The target was an addiction module antidote protein of the HigA family from Enterobacterales, the antitoxin half of a bacterial toxin-antitoxin pair. The site combined a helix rich in acidic side chains with a neighbouring hydrophobic patch and a short loop. All structures and binding effects described here were predicted by computation, and none was measured in a laboratory.

Target sequence: MTKHNPPHAGEIIADIMEDLDIGIRELARALAVAPSSASHMVAGLTSITPEMAIKLSAVLGSTPAMWLRIQAAYDLDRAEKAVDLSVLNSRYKPEPL

Starting binder, an antibody Fv: VH: DVQLQESGPSLVKPSQTLSLTCSVTGDDISRRSSSWIRKFPGNRLEYMGYVMRSGYKEYNPSLKSRISITRDTSKNQYYLDLNSVTTEDTATYYCANRWGKYWGQGTLVTVSA VL: DIVLTQSPATLSVTPGNSVSLSCRASQSVRDFLHWYQQKSHESPRLLIKFASTLESGIPSRFSGSGSGTDFTLSINSVETEDFGMYFCQQSLLFLATFGGGTKLEIK

The two are predicted to dock like this:
């Protein structure tokens, strides 16, 4: 699979919502969350928890593991762009016995 | 009323790149996922891949690094590039929205020497 | 990956009679299973979405049933325009797969 800037889970959710022709209110009702919670998730302002991954799988398809992998790929990409590796001193090299 | 139309060559030589365009009217592709599907002789359908509005993509593993799906939202067009084609890539190629509500008319591409 | 097996491969029917087409999944796809019709020289046409929901504009003689691994498309009182290929497709995984198809032909 070709690597690209990974989307946040909310972008993928929004793409599915457009394909299904449903809005934030319908999504929130299906997930049993407040409309503001659904809106923040779709906007990428909150992380996908394991509990939400189970709900998303039930409502939108795929698997809970896939939803968590999407979130992890996004978080890792952002962390790699923000973490300064040059402040790390050296690799630990354990000595043989 | 959403319409999709495939365009591109009908004959491609082995080892070349097959390039197709899907032109969309009646919908804004910047707000939709899109996909490419092909039908082989013998009526087998293969889902080739998709691109979401965010740019997130998945390709059929059988096509590996040979396939690229891209788009130009300013032209409201999607593109399929399939590299290093062989006669096994002879098929009718369709563009479609992800849920299969709207399909192009299909374009037959023959790969032969 | 999810394999969809359709049977029979070919089904011959006299117009006016009813038929059922089968699709079996190698693992549960829940209700994320869809049915398409493709006539000669035409594009596929979505008939049924989510196992049993009739797509807008599709005649009511078409219906779908099933969940999990076993699905059925039924056509009550087949009409001459119904002859062609029928495919099932799963969307439980984001990268979809199609069944091998059932050809519906005049007896």
């Amino acid at each position: 699979m070709t690597k690209h800037n990974p989307p946040h889970a909310g972008e993928i959710i929004a793409d599915i919502m457009e394909d299904l022709d449903i809005g934030i209110r319908e999504l929130a009702r299906a997930l049993a969350v407040a409309p503001s919670s659904a809106s923040h998730m779709v906007a990428g302002l909150t992380s996908i928890t394991p509990e939400m991954a189970i709900k998303l799988s039930a409502v939108l398809g795929s698997t809970p593991a896939m939803w968590l992998r999407i979130q992890a790929a996004y978080d890792l990409d952002r962390a790699e762009k923000a973490v300064d590796l040059s402040v790390l001193n050296s690799r630990y090299k354990p000595e043989p016995l | 009323d959403v319409q999709l139309q495939e365009s591109g060559p009908s004959l491609v030589k082995p080892s070349q790149t097959l390039s197709l365009t899907c032109s969309v009217t009646g919908d804004d592709i910047s707000r939709r996922s899109s996909s490419w599907i092909r039908k082989f002789p013998g009526n087998r359908l293969e889902y080739m891949g998709y691109v979401m509005r965010s740019g997130y993509k998945e390709y059929n593993p059988s096509l590996k690094s040979r396939i690229s799906i891209t788009r130009d939202t300013s032209k409201n067009q999607y593109y399929l590039d399939l590299n290093s084609v062989t006669t096994e890539d002879t098929a009718t190629y369709y563009c479609a929205n992800r849920w299969g509500k709207y399909w192009g008319q299909g374009t037959l591409v023959t790969v032969s020497a | 990956d999810i394999v969809l097996t359709q049977s029979p491969a070919t089904l011959s029917v006299t117009p006016g009679n009813s038929v059922s087409l089968s699709c079996r999944a190698s693992q549960s796809v829940r209700d994320f299973l869809h049915w398409y019709q493709q006539k000669s020289h035409e594009s596929p046409r979505l008939l049924i979405k989510f196992a049993s929901t009739l797509e807008s504009g599709i005649p009511s003689r078409f219906s779908g049933s099933g969940s999990g691994t076993d699905f059925t498309l039924s056509i009550n009182s087949v009409e001459t325009e119904d002859f062609g290929m029928y495919f099932c497709q799963q969307s439980l995984l984001f990268l979809a797969t199609f069944g091998g198809g059932t050809k519906l032909e005049i007896k």

Binder residues carry H: for the heavy chain or L: for the light chain, and unprefixed residues belong to the target. Numbering runs sequentially along each chain. Each design made one substitution in the baseline, the best design up to that point.

The first design carried L:F94W, in CDR-L3, and its predicted binding was stronger than the baseline's. L:Phe94 had rested against Ile12, Ile16, Ser62 and Trp67. Tryptophan kept these partners, reached Gly61 and Ile70, and hydrogen-bonded to the Leu60 backbone. The larger ring probably filled the patch better, while its NH offered a donor that phenylalanine lacks. This design became the baseline.

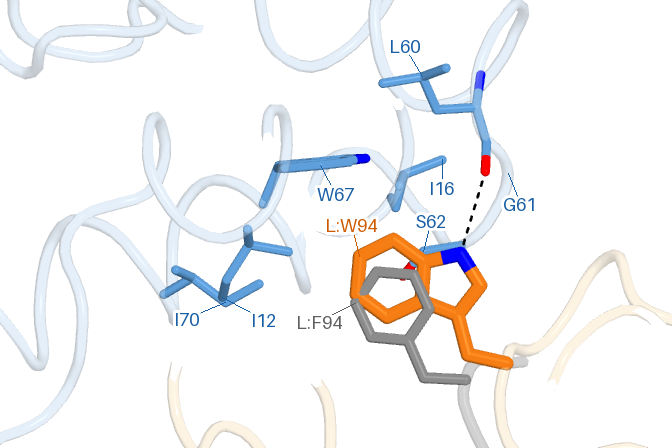
L:F94W is shown with Ile12, Ile16, Leu60 and Trp67, with the old side chain gray, the new one orange and target residues blue. Dashes in these pictures mark polar contacts in a single prediction; the text counts only contacts that most of the models share.

When L:W94T was applied at the same position, predicted binding fell sharply. No reliable bound structure emerged, so new contacts could not be read. Threonine was presumably too small to span the surface that the indole had covered.

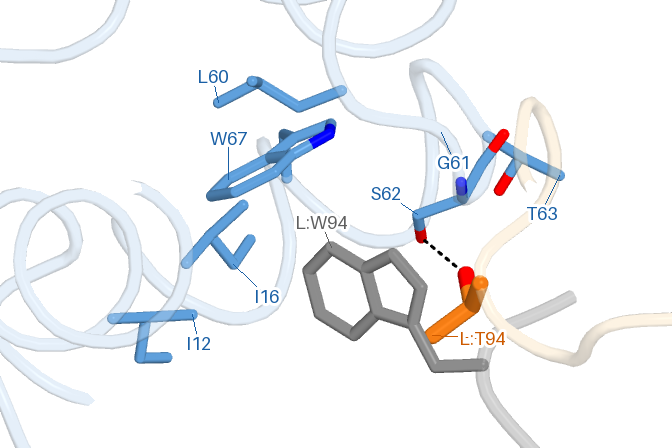
L:W94T is shown with Ile12, Ile16, Leu60 and Trp67.

For H:R53I, in CDR-H2, the computed verdict was weaker binding. H:Arg53 had lain against Asp15 and Glu18 and formed a salt bridge with Asp15. Isoleucine still touched both, and its backbone hydrogen-bonded to Asp15, but the salt bridge was gone, as was the contact of H:Trp99 with Leu20. A hydrocarbon side chain seemed a poor partner for these acids.

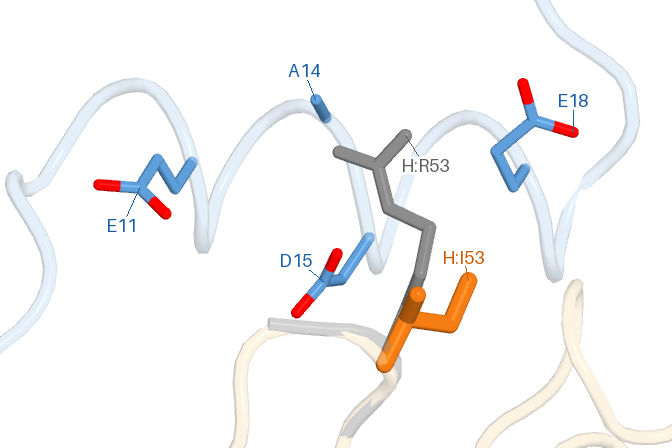
H:R53I is shown with Glu11, Ala14, Asp15 and Glu18.

With H:S54N, one position along, affinity was expected to drop steeply. H:Ser54 had touched Pro7 and hydrogen-bonded to Asp15 through both backbone and hydroxyl. The variant could not be placed on the target with confidence. Asparagine is also polar, so its greater size or different geometry may have been the obstacle.

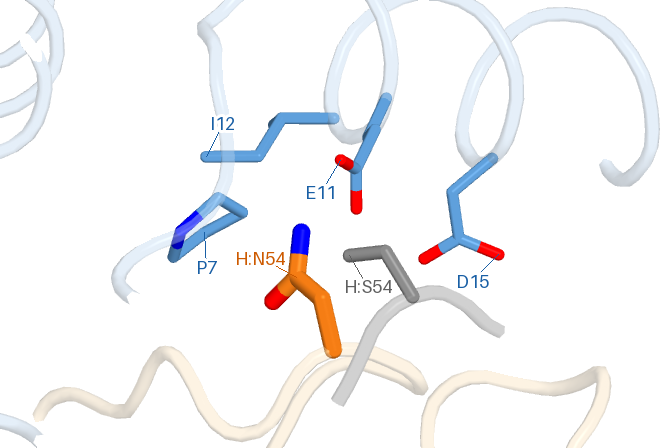
H:S54N is shown with Pro7, Glu11, Ile12 and Asp15.

The H:R53H design was predicted to bind less well than the baseline. Histidine touched and hydrogen-bonded to Asp15, but lost arginine's salt bridge and its contact with Glu18. The salt bridge from H:Arg32 to Asp21 also disappeared. A shorter, mostly neutral side chain apparently could not replace a full positive charge.

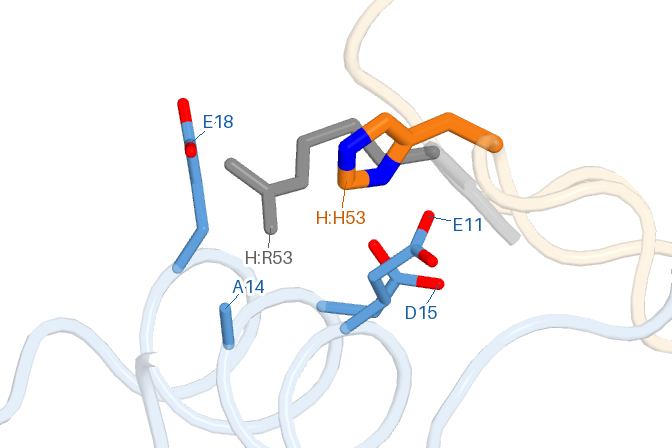
H:R53H is shown with Glu11, Ala14, Asp15 and Glu18.

Applying L:R30L, in CDR-L1, lowered modelled binding greatly. L:Arg30 had hydrogen-bonded to the backbone of Ser57, which leucine's side chain cannot do. That loss was a plausible cause, although the variant gave no dependable complex to inspect.

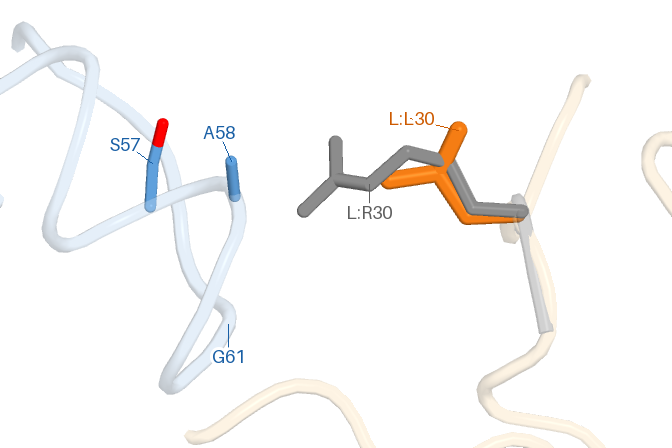
L:R30L, overlaid on the earlier design's pose, is shown with Ser57, Ala58 and Gly61.

The verdict on H:S33T, in CDR-H1, was improved predicted binding. Threonine hydrogen-bonded to Asp19 through backbone and side chain, just as serine had. The differences lay elsewhere: H:Arg98 gained a hydrogen bond to the Asp19 backbone and a salt bridge with Asp21, while H:Trp99 lost touch with Leu20. The added methyl may have steadied the neighbouring loops, but the residue's own contacts did not explain the gain. H:Thr33 joined L:Trp94 in the baseline.

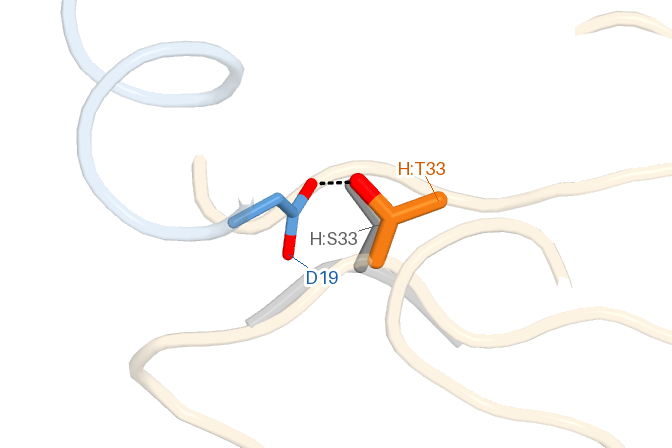
H:S33T is shown with Asp19.

With L:R30I, expected affinity decreased sharply. In this baseline, L:Arg30 lay against Ala58 and hydrogen-bonded to the backbones of Ser57 and Ala58. Isoleucine, like leucine, left the binding mode uncertain. Together they suggested that these backbone groups needed a polar partner with some reach.

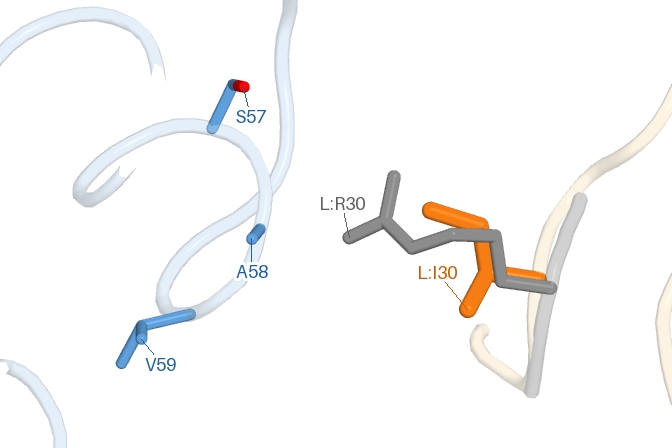
L:R30I, overlaid on the earlier design's pose, is shown with Ser57, Ala58 and Val59.

The design bearing H:R53Y had far weaker computed binding than the baseline. Tyrosine stayed against Ala14 and Asp15, with a backbone hydrogen bond to the latter. It gave up the Asp15 salt bridge, the Glu18 contact and a hydrogen bond to the Glu11 backbone, and H:Arg98 lost its bond to the Asp19 backbone. Loss of charge was common to isoleucine, histidine and tyrosine, and the bulky ring may have added to the cost.

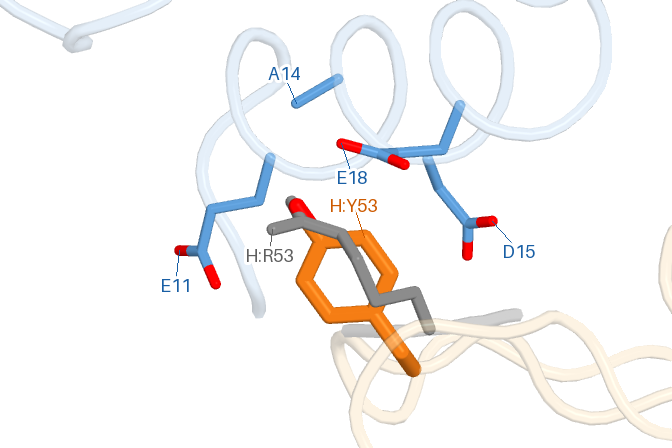
H:R53Y is shown with Glu11, Ala14, Asp15 and Glu18.

When H:M52S was made in CDR-H2, predicted binding went down. Methionine had stretched across Ile12, Asp15 and Ile16, whereas serine reached only Asp15 and hydrogen-bonded to it. CDR-H3 contacts also shifted, with H:Arg98 moving its salt bridge from Asp21 to Asp19. The new hydrogen bond apparently did not repay the lost hydrophobic cover on the isoleucines.

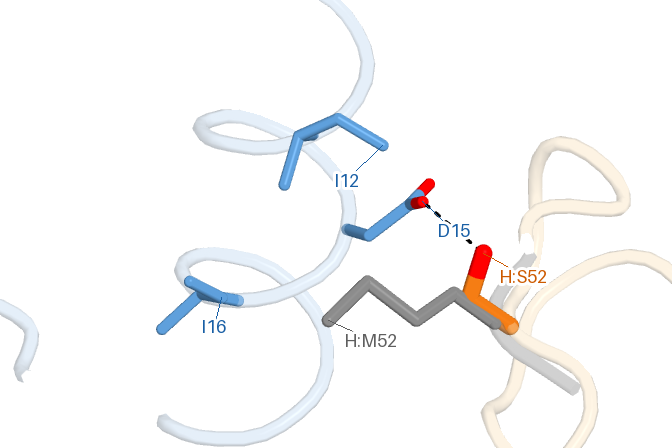
H:M52S is shown with Ile12, Asp15 and Ile16.

For L:L92K, in CDR-L3, the computed verdict was stronger binding. Leucine had contributed only a backbone-to-backbone hydrogen bond with Ser62. Lysine kept it and added bonds to the Ser57 side chain and the backbones of Ser57 and Ser62. L:Phe32 gained contact with Ala58 and Val59, and L:Phe50 with Leu20, although H:Arg32 lost its salt bridge to Asp21. A long side chain tipped with a donor seemed to suit the oxygens here, and L:Lys92 was carried into the baseline.

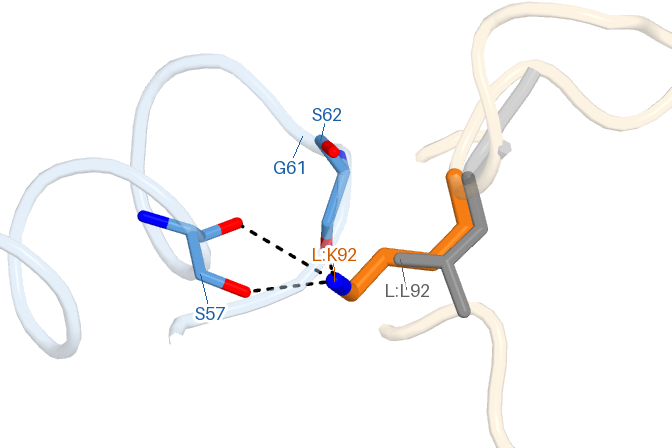
L:L92K is shown with Ser57, Gly61 and Ser62.

With H:R98G, in CDR-H3, affinity was predicted to decrease. Arginine had bonded to the Asp19 backbone and paired with Asp21, while glycine only grazed Asp19. H:Arg32 took over both interactions, and H:Arg53 gained a salt bridge with Glu18 but lost its bond to Glu11. This compensation appeared incomplete, perhaps because glycine also loosened the loop.

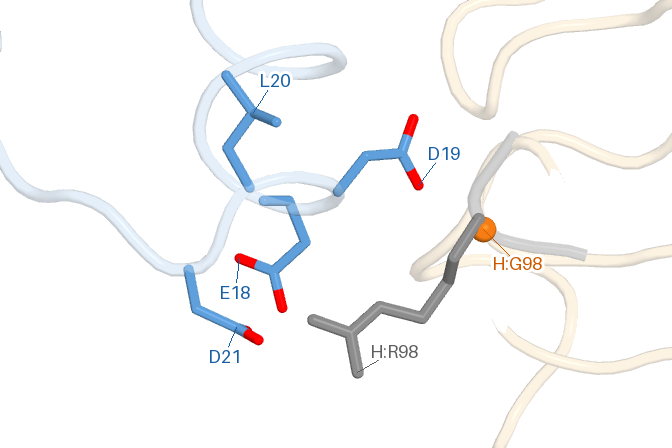
H:R98G is shown with Glu18, Asp19, Leu20 and Asp21.

The H:S54Y design was modelled as binding much more weakly than the baseline. Tyrosine still touched Pro7 and made a backbone hydrogen bond to His4, but serine's bonds to Asp15 vanished. Its neighbours suffered too: H:Met52 lost Asp15, H:Arg53 lost Glu11 and H:Tyr56 lost Pro7. Taken with the asparagine result, this suggested a tight spot where larger residues disturbed CDR-H2.

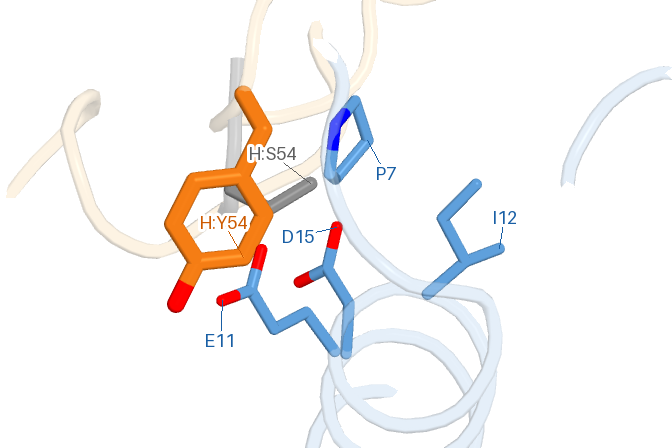
H:S54Y is shown with Pro7, Glu11, Ile12 and Asp15.

Once L:W94N was applied, predicted binding dropped a long way. No trustworthy arrangement of the complex was found. Asparagine can donate a hydrogen bond, as tryptophan did to Leu60, but it lacks the broad nonpolar face that Ile12, Ile16, Trp67 and Ile70 seemed to require.

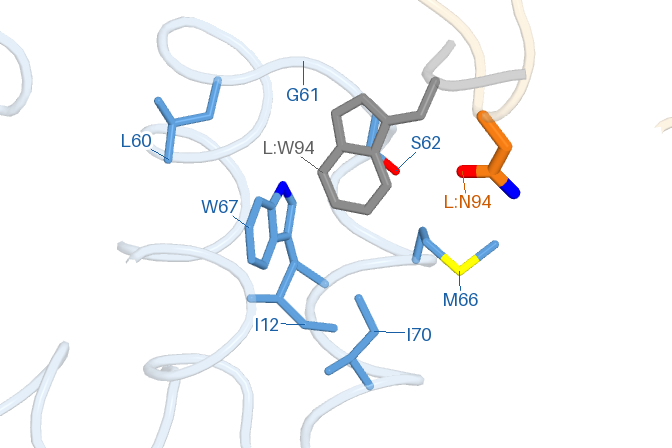
L:W94N, overlaid on the earlier design's pose, is shown with Ile12, Leu60, Trp67 and Ile70.

The verdict on H:R31M, in CDR-H1, was that computed binding held about steady. A salt bridge with Glu18 gave way to simple packing against that residue, and H:Arg53 picked up Glu18 while losing its bond to Glu11. Salt bridges exposed to water often contribute little, which may have been the case here. The baseline retained H:Arg31.

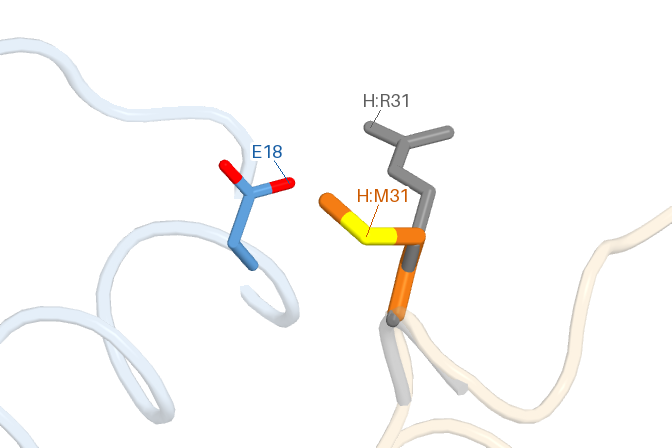
H:R31M is shown with Glu18.

With L:L93P, in CDR-L3, expected affinity fell heavily. L:Leu93 had merely rested against Ser62, and the variant yielded no credible bound structure, so contacts explained little. Proline restricts the backbone and removes its NH, and it may have displaced the flanking L:Lys92 and L:Trp94.

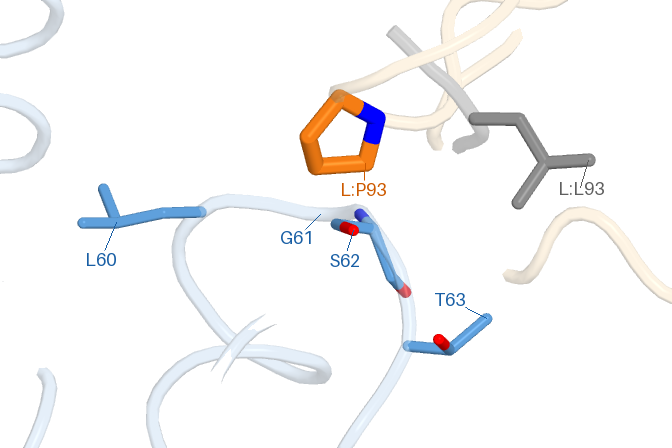
L:L93P, overlaid on the earlier design's pose, is shown with Leu60, Gly61, Ser62 and Thr63.

The design carrying H:Y56E, in CDR-H2, had far weaker predicted binding than the baseline. The tyrosine ring had covered Pro7, Ile12 and Ile70, but glutamate only brushed Met66 and Ile70. The substitution probably cost twice, by removing hydrophobic packing and by bringing negative charge to an already acidic site.

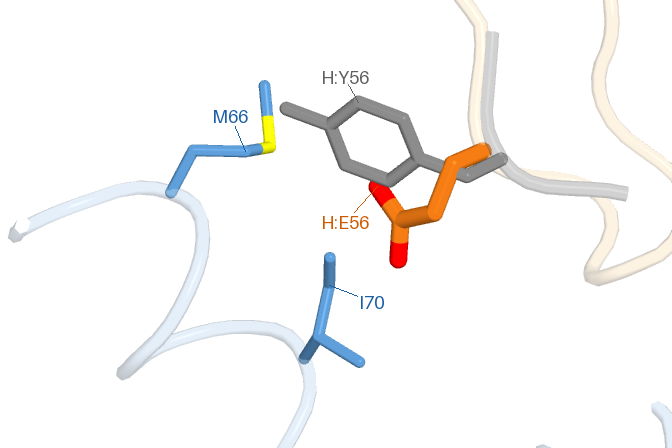
H:Y56E, with the old binder overlaid on the new pose, is shown with Met66 and Ile70.

When L:W94F restored the starting residue, modelled binding went down markedly. Phenylalanine touched Ile16, Gly61, Ser62, Met66 and Trp67, but lost Ile12, Ile70 and the hydrogen bond to Leu60. H:Trp99 also exchanged its hydrogen bond to Asp19 for contact with Leu20. Aromatic character alone thus seemed insufficient, even with the other retained substitutions present.

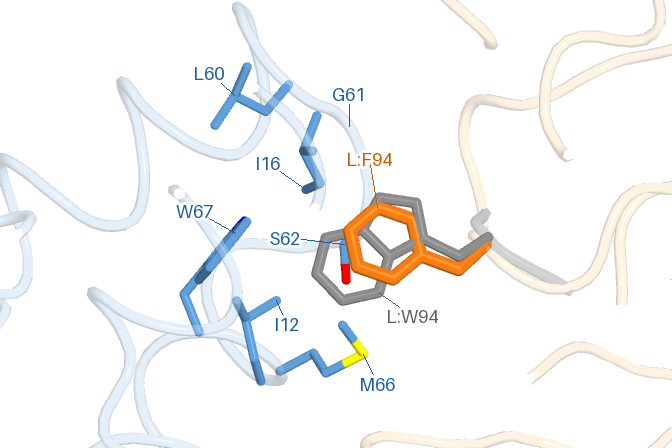
L:W94F is shown with Ile12, Ile16, Leu60, Met66 and Trp67.

The best design overall combined L:F94W, H:S33T and L:L92K. It was predicted to bind far better than the starting Fv, with a confidently modelled interface.

Final sequence: VH: DVQLQESGPSLVKPSQTLSLTCSVTGDDISRRTSSWIRKFPGNRLEYMGYVMRSGYKEYNPSLKSRISITRDTSKNQYYLDLNSVTTEDTATYYCANRWGKYWGQGTLVTVSA VL: DIVLTQSPATLSVTPGNSVSLSCRASQSVRDFLHWYQQKSHESPRLLIKFASTLESGIPSRFSGSGSGTDFTLSINSVETEDFGMYFCQQSKLWLATFGGGTKLEIK

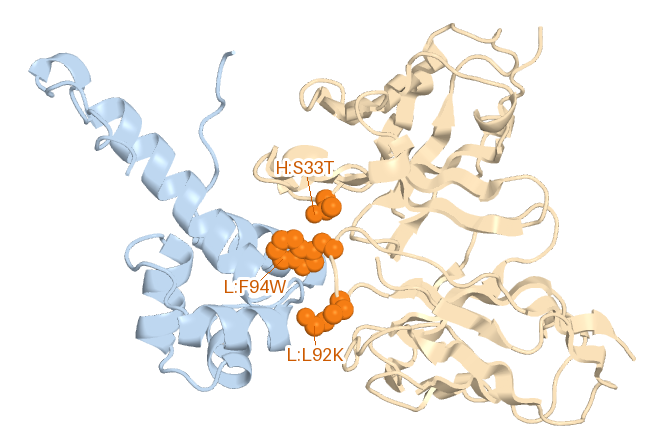
The whole final complex is shown with the target pale blue, the binder pale orange and the side chains that differ from the start as orange spheres.

Against this target, the predictions favored large nonpolar side chains over the hydrophobic patch: L:Trp94 on Ile12, Ile16, Trp67 and Ile70, with its bond to Leu60, supported by H:Met52 and H:Tyr56. Along the acidic stretch they favored positive charge, with H:Arg53 at Asp15 and H:Arg98 at Asp21, and small hydroxyl residues, with H:Ser54 at Asp15 and H:Thr33 at Asp19. Around Ser57, Ala58 and Ser62 they favored the long hydrogen-bond donors L:Arg30 and L:Lys92. The charge on H:Arg31 appeared dispensable.

The predictions argued against shrinking L:Trp94 or H:Met52, enlarging H:Ser54, and removing the charge of H:Arg53 or H:Arg98. They also disfavored aliphatic replacements for L:Arg30, an acid in place of H:Tyr56, and proline in place of L:Leu93.